The binder covered a largely helical surface of the probable Fe(2+)-trafficking protein, together with the loops bordering it. Aromatic and aliphatic side chains lay across this surface, interspersed with glutamines and charged residues. The binder was a 64-residue minibinder that met the target mainly through two helices.

Target sequence: MAHNVFCARYKQEMEGLDEPPFDSDFGHKIYNNVSKRAWGEWIEHQKMLLNEYRLQPWTPQAQEFLVEQMNQYFFGEGAQLPKEYVPPSPR

Starting binder sequence: MDLSGYSKKEIRFLISIHKMLIRDTKIYLKEAIDNGDSKETINWYRSMAINLRIALKEMIAAVQ

The two are predicted to dock like this:
Amino acid sequence: MAHNVFCARYKQEMEGLDEPPFDSDFGHKIYNNVSKRAWGEWIEHQKMLLNEYRLQPWTPQAQEFLVEQMNQYFFGEGAQLPKEYVPPSPR
Amino acid sequence: MDLSGYSKKEIRFLISIHKMLIRDTKIYLKEAIDNGDSKETINWYRSMAINLRIALKEMIAAVQ
């Protein structure tokens, strides 16, 4: 059965993902609020971030950065970060 | 890898992100090959996939 969501990025009902993109509360938030199309666009945006910043995505610091960027991309600057997210040290 | 200062819950979250990134990296690698990108670009994504898998194994071991 098709899963439709009110896409946070496009602000309309659209086909959603077949499953959460990752197994966490934040992954389920995306599953419930982000369309398949918006997720595909994020995949390309993520590629640009990896290449532009020469990120090492296997490091926790890079992953925390990507999660913050993902949150901003779908839900806007200032949106509440996921509970599991550990903010980078200010220093 | 240094995981001191992370709780088991935080490590499990990072595990879920690692799994997603491995899947995403496979997409990028396939695109790079199909587009005929440089050997440097292709090797960049291969290295990324290898390092992600190594880090994933370490994180899983840390929460077991």

Nothing was measured in the laboratory: every structure was computed, and every effect was judged from those predictions. Each step made one edit to the parent, meaning the best design up to that point.

In the starting model, the binder's first helix laid Phe13, Leu14, Ile17, Met20 and Leu21 against the target, while Asp24, Tyr28 and Glu31 met the target helix carrying Ile43, Gln46 and Lys47. The binder's second helix covered the target's Pro57 and Trp58 and formed hydrogen bonds with the target's Asn51.

In the first step, the predicted effect of D24V was neutral for binding. The binder's Asp24, on the first helix, had rested against the target's Ile43 and formed a hydrogen bond with its Gln46. Valine kept the nonpolar contact and gave up the bond, which suggested that the bond contributed little on balance. The starting design remained the parent.

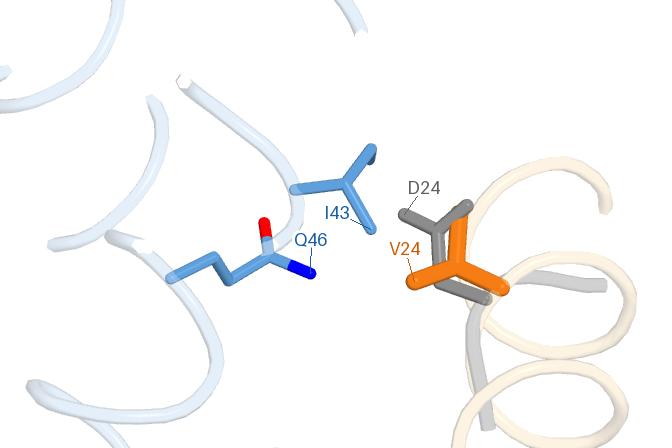
D24V beside the target's Ile43 and Gln46, with the old side chain in gray, the new one in orange and target residues in blue. In every panel, a dashed line is a polar contact in that particular model; a bond that most other predictions lack is treated as absent in the text.

The S16A variant was expected to bind on par with the parent. Serine and alanine at this first-helix position both touched Asp23 in a target loop, so the hydroxyl appeared dispensable. Elsewhere, the binder's Tyr6 lost its hydrogen bond to the target's Glu64 without evident cost. The edit was not kept.

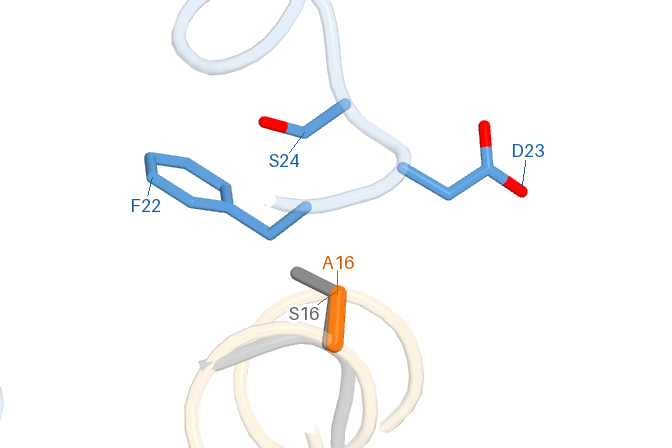
S16A with the target's Phe22, Asp23 and Ser24.

In the model, the S16P variant engaged the target more strongly than the parent did. Proline retained the contact with the target's Asp23 and also reached Phe22. The binder's Leu14 and Met59 gained contacts with the target's Gln63 and Pro60, respectively, while Phe13 left the target's Ser24 and His18 lost a hydrogen bond to the backbone of the target's Trp58. Proline often disturbs a helix, but here its ring may have supplied packing or a local geometry that serine and alanine could not. S16P was carried forward.

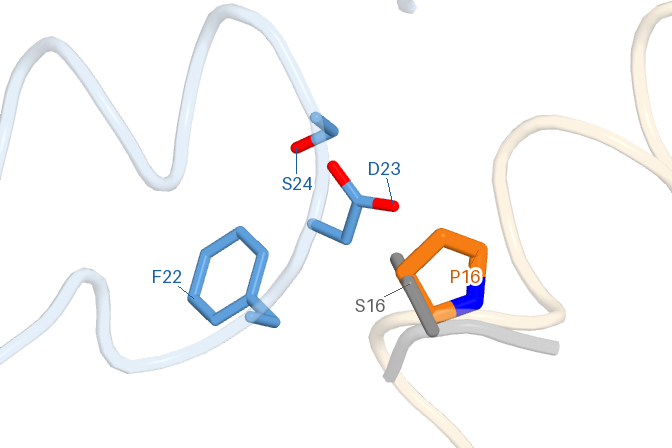
S16P with the target's Phe22, Asp23 and Ser24.

The F13Y variant showed essentially unchanged predicted binding. On the first helix, Phe13 had lain against the target's Val67, Glu84 and Tyr85, and tyrosine kept only the latter two. The contacts that the binder's Leu14 and Pro16 had recently gained also lapsed. The added hydroxyl found no hydrogen-bond partner on the target, and phenylalanine stayed.

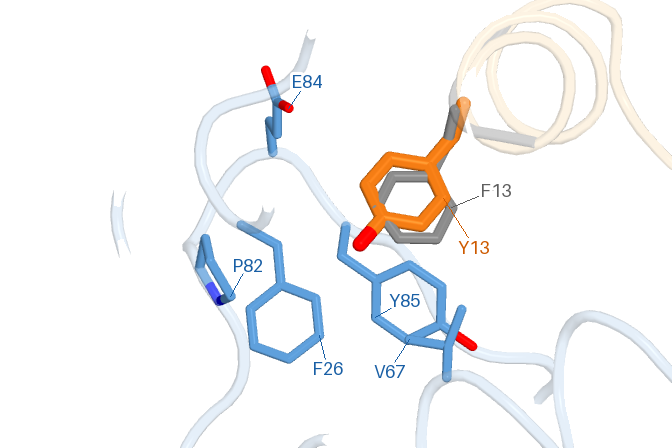
F13Y among the target's Phe26, Val67, Pro82, Glu84 and Tyr85.

Engineered into the parent, L14I was predicted to loosen binding greatly. Leu14, on the binder's first helix, had fitted against the target's Pro60, Gln63 and Glu64, whereas isoleucine reached only Pro60. The hydrogen bond from the binder's Tyr6 to Glu64 also disappeared. Because the two side chains are equal in size, the likely cause was shape: isoleucine branches closer to the backbone. Leucine was retained.

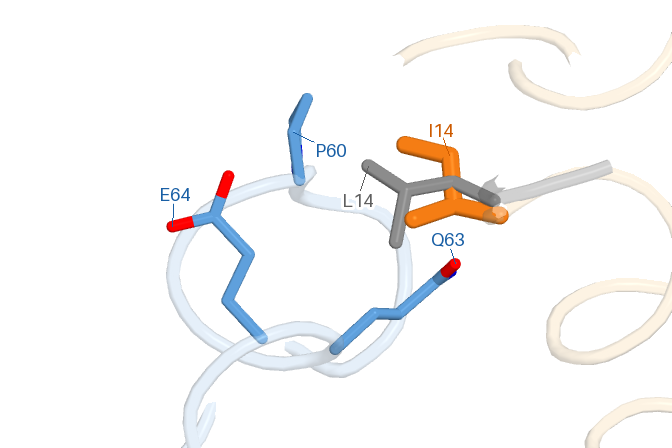
L14I against the target's Pro60, Gln63 and Glu64.

The computed effect of M20I was strongly unfavorable for binding. Met20 had extended from the first helix into a hydrophobic group formed by the target's Phe22, Trp39 and Met70. Isoleucine touched Phe22 alone, and the binder's Tyr6, Leu14 and Pro16 each lost a contact as well. A shorter, branched side chain probably could not follow the path of the flexible methionine, and the edit was discarded.

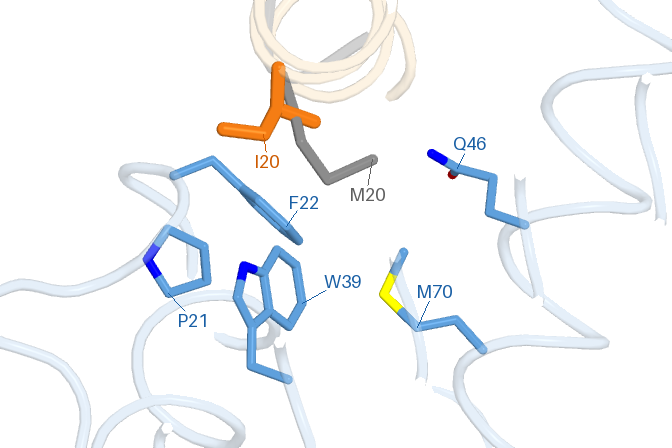
M20I near the target's Phe22, Trp39 and Met70.

The Y28Q variant was expected to bind far more weakly than the parent. The binder's Tyr28, on the first helix, had covered the target's Ile43, Lys47 and Leu50, with hydrogen bonds to Gln46 and to the backbone of Ile43 and Lys47. Glutamine touched and bonded to Lys47 only. Contacts made by the binder's Met20, Leu21 and Asp24 were lost too, although Met20 picked up the target's Pro21. The aromatic ring thus seemed to help seat this stretch of helix, and it was kept.

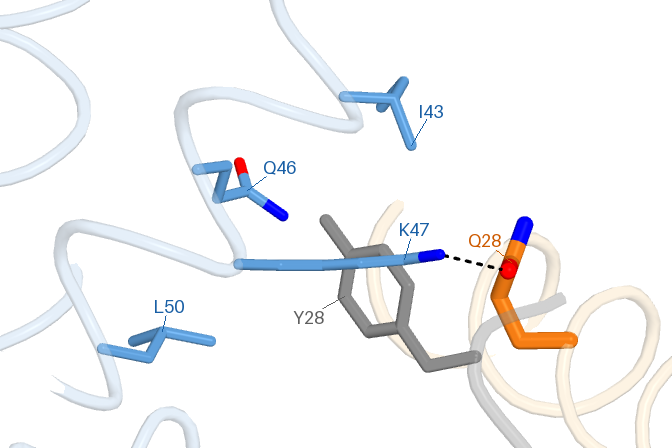
Y28Q with the target's Ile43, Gln46, Lys47 and Leu50.

As modelled, the G5N variant engaged the target about as strongly as the parent did. Gly5, in the binder's opening loop, had made no persistent contact. Asparagine reached Arg91 at the end of the target chain, while the binder's Tyr6 lost its hydrogen bond to the target's Glu64. A contact between a loop and a probably mobile terminus may have been worth little, and the parent stood.

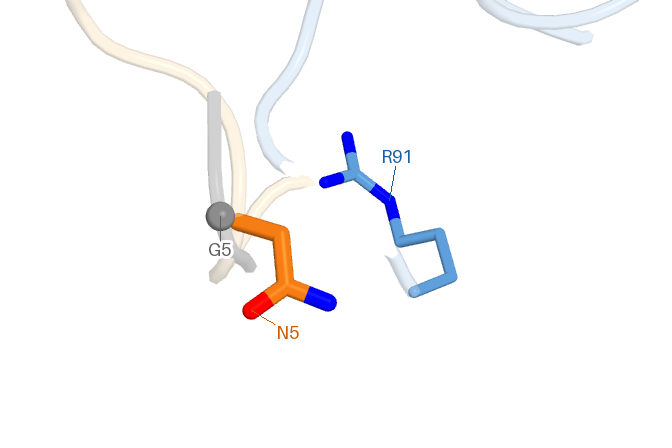
G5N next to the target's Arg91.

The M20Y variant showed much poorer predicted binding. Tyrosine preserved methionine's contacts with the target's Phe22, Trp39 and Met70 and added hydrogen bonds to Trp42 and Gln46, so its own contacts did not explain the result. However, the binder's Leu14 and Pro16 each lost a contact, and Tyr28 lost its bond to the backbone of the target's Lys47. Taken with M20I, this suggested a site suited to a slender, flexible chain, where a rigid ring might displace its neighbors. Met20 stayed.

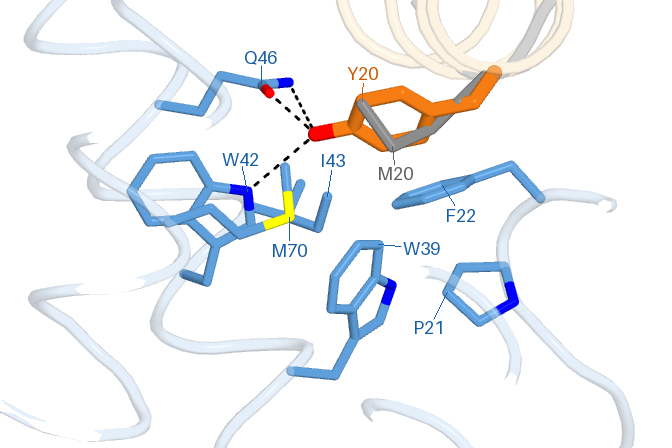
M20Y among the target's Phe22, Trp39, Trp42, Gln46 and Met70.

Introduced into the parent, W44R was predicted to tighten binding. In the parent, Trp44 on the second helix had only grazed the target's Asn51 and Leu55. Arginine formed hydrogen bonds with that asparagine and with the backbone of the target's Leu50. A long hydrogen-bond donor appeared to suit these polar groups better than a loosely placed indole, even with the target's positively charged Arg54 nearby. W44R joined S16P in the parent.

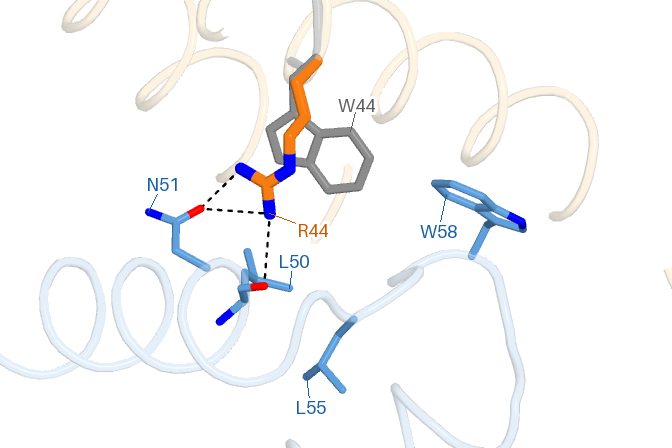
W44R with the target's Leu50, Asn51, Leu55 and Trp58.

The predicted effect of H18N was favorable for binding. His18, on the first helix, had touched the target's Trp58 and Gln63 and formed a hydrogen bond with the latter. Asparagine kept both interactions with Gln63 but left Trp58, and the binder's Met59 left the target's Pro60. No new contact accounted for the gain, although removing the imidazole ring may have relieved crowding near Trp58. H18N was carried forward with S16P and W44R.

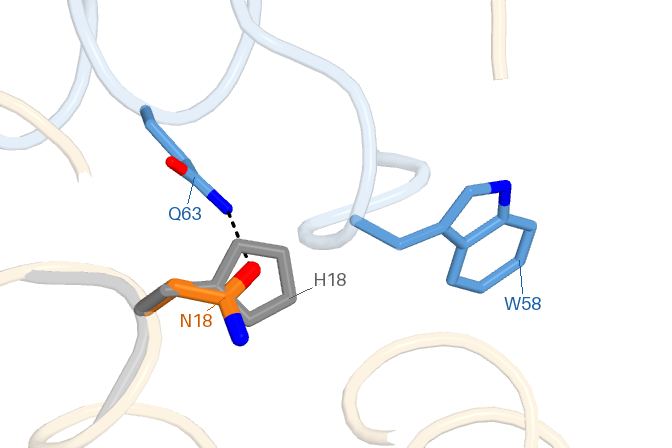
H18N beside the target's Trp58 and Gln63.

The E10D variant was expected to bind about as well as this new parent. Glu10, on the first helix, had touched the target's Val86 while lying near the like-charged Glu64. The shorter aspartate had no lasting contact, and the binder's Phe13 parted from the target's Glu84 and Tyr85. Reduced repulsion may have offset the lost packing. The edit was not adopted.

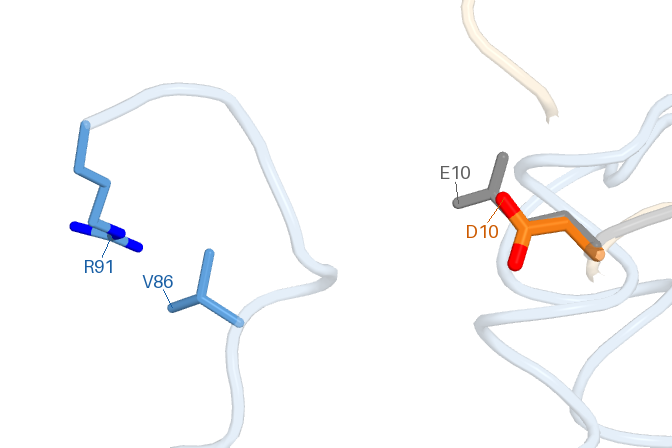
E10D with the target's Val86 and Arg91.

In the prediction, the N18S variant held the target about as strongly as the parent did. Serine still formed a hydrogen bond with the target's Gln63, though without asparagine's packing, and the binder's Leu3 gained a contact with the target's Pro60. The result was consistent with a preference for side chains smaller than histidine. Asn18 remained.

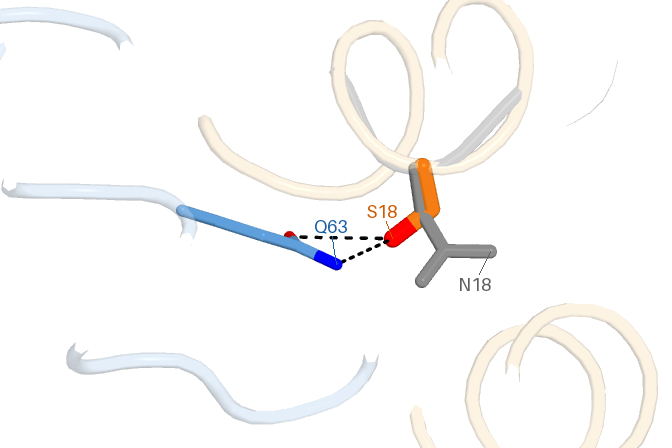
N18S next to the target's Gln63.

The Y28E variant showed poorer computed binding. Glutamate lay against the target's Lys47 and formed a salt bridge with it, but sat near the negatively charged Glu44 and lacked tyrosine's interactions with Ile43, Gln46 and Leu50. As with Y28Q, the binder's Met20 lost the target's Met70, and Asp24 lost its bond to the target's Gln46. A charge pair apparently could not replace the ring's broad packing and hydrogen bonding, so Tyr28 was retained.

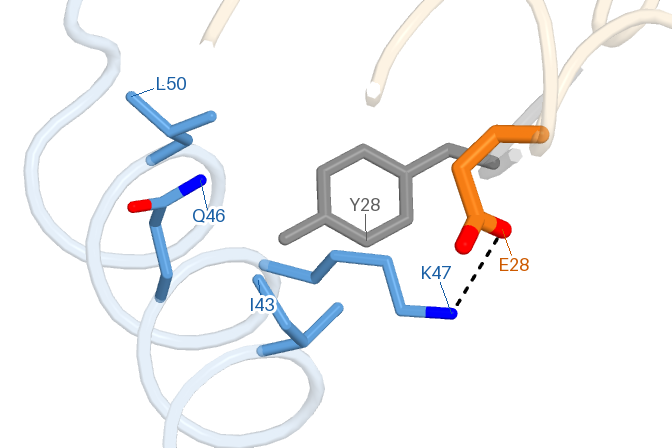
Y28E with the target's Ile43, Gln46, Lys47 and Leu50.

Built into the parent, R23K was predicted to preserve binding. Arginine and lysine at this first-helix position each donated a hydrogen bond to the backbone of the target's Pro21, and no other contact changed. Either long, basic side chain seemed adequate, and arginine stayed.

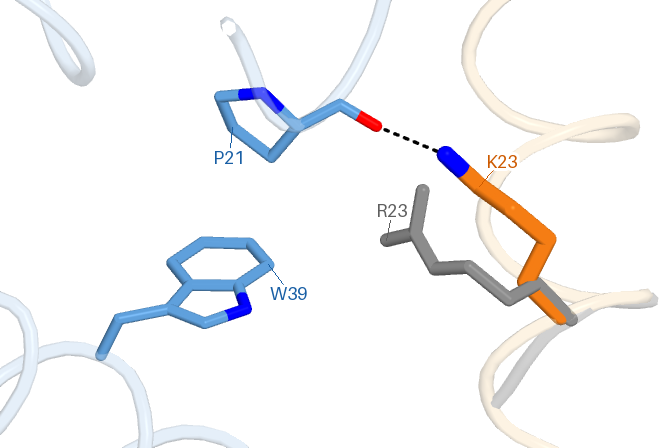
R23K near the target's Pro21 and Trp39.

The modelled effect of N18G was neutral for binding. Glycine gave up the hydrogen bond to the target's Gln63 and scarcely met that residue, while the binder's Met59 regained the target's Pro60. That the side chain could be removed altogether suggested that H18N had helped mainly by eliminating histidine, with the bond to Gln63 mattering little. The parent was unchanged.

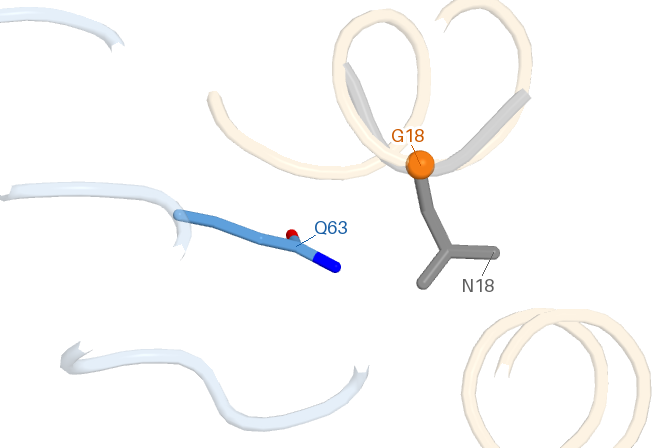
N18G beside the target's Gln63.

The E10Q variant was expected to match the parent in binding. Glutamine kept the contact with the target's Val86 and removed the negative charge near its Glu64. Since this brought no gain even with the packing intact, the repulsion was probably minor, as was the packing lost in E10D. Glu10 was kept.

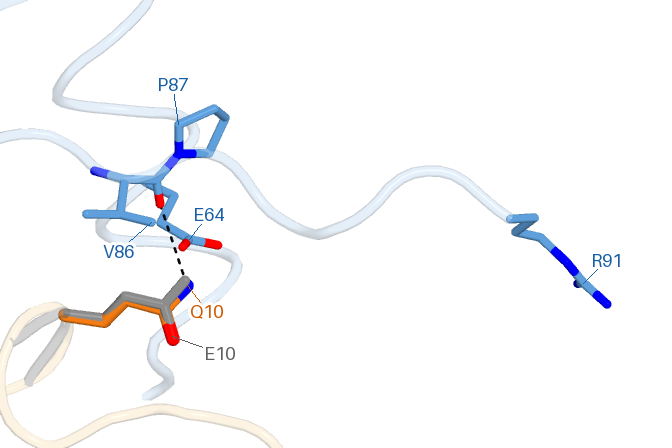
E10Q among the target's Glu64, Val86, Pro87 and Arg91.

By computation, the L52M variant engaged the target about as strongly as the parent did. On the binder's second helix, leucine and methionine both rested on the target's Pro57 and Trp58. This loop surface appeared to accept either hydrophobic shape, and the edit was not carried forward.

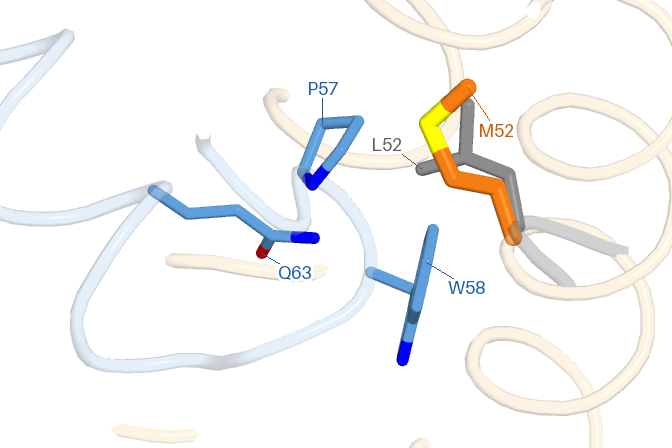
L52M against the target's Pro57, Trp58 and Gln63.

The best design overall combined S16P, H18N and W44R. It was predicted to bind far better than the starting design, and its interface was modelled with confidence.

Final binder sequence: MDLSGYSKKEIRFLIPINKMLIRDTKIYLKEAIDNGDSKETINRYRSMAINLRIALKEMIAAVQ

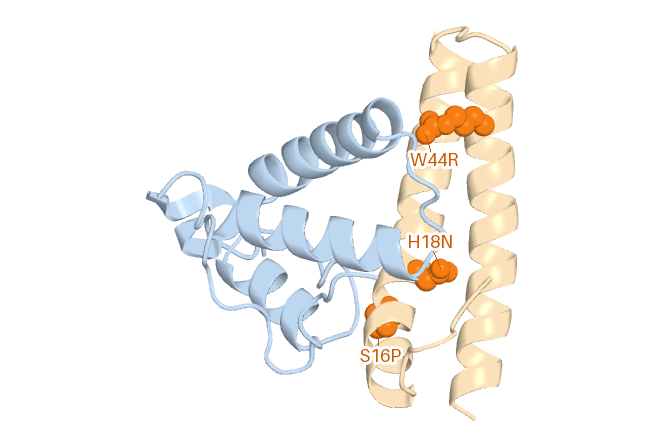
The whole final complex, with the target in pale blue, the binder in pale orange and the side chains changed by S16P, H18N and W44R as orange spheres.

Taken together, the predictions favored a binder whose first helix carried closely fitted side chains: leucine at position 14 against the target's Pro60, Gln63 and Glu64, methionine at 20 among its Phe22, Trp39 and Met70, and tyrosine at 28 across its Ile43, Gln46, Lys47 and Leu50. They also favored proline at 16 beside the target's Phe22, a residue smaller than histidine at 18, and arginine at 44 donating hydrogen bonds to the target's Leu50 backbone and Asn51. The binder's Ile17, Leu21, Met48 and Ala55 supplied further nonpolar contacts but were never varied. Binder positions 10, 13, 23, 24 and 52 tolerated the replacements tried, as did loop position 5.

The predictions disfavored branching near the backbone at binder positions 14 and 20, a bulky ring at 20, and a flexible polar or acidic side chain in place of the ring at 28. At positions 20 and 28, new hydrogen bonds or a salt bridge did not compensate for the change in shape, so the models favored preserving the nonpolar fit before adding polar contacts.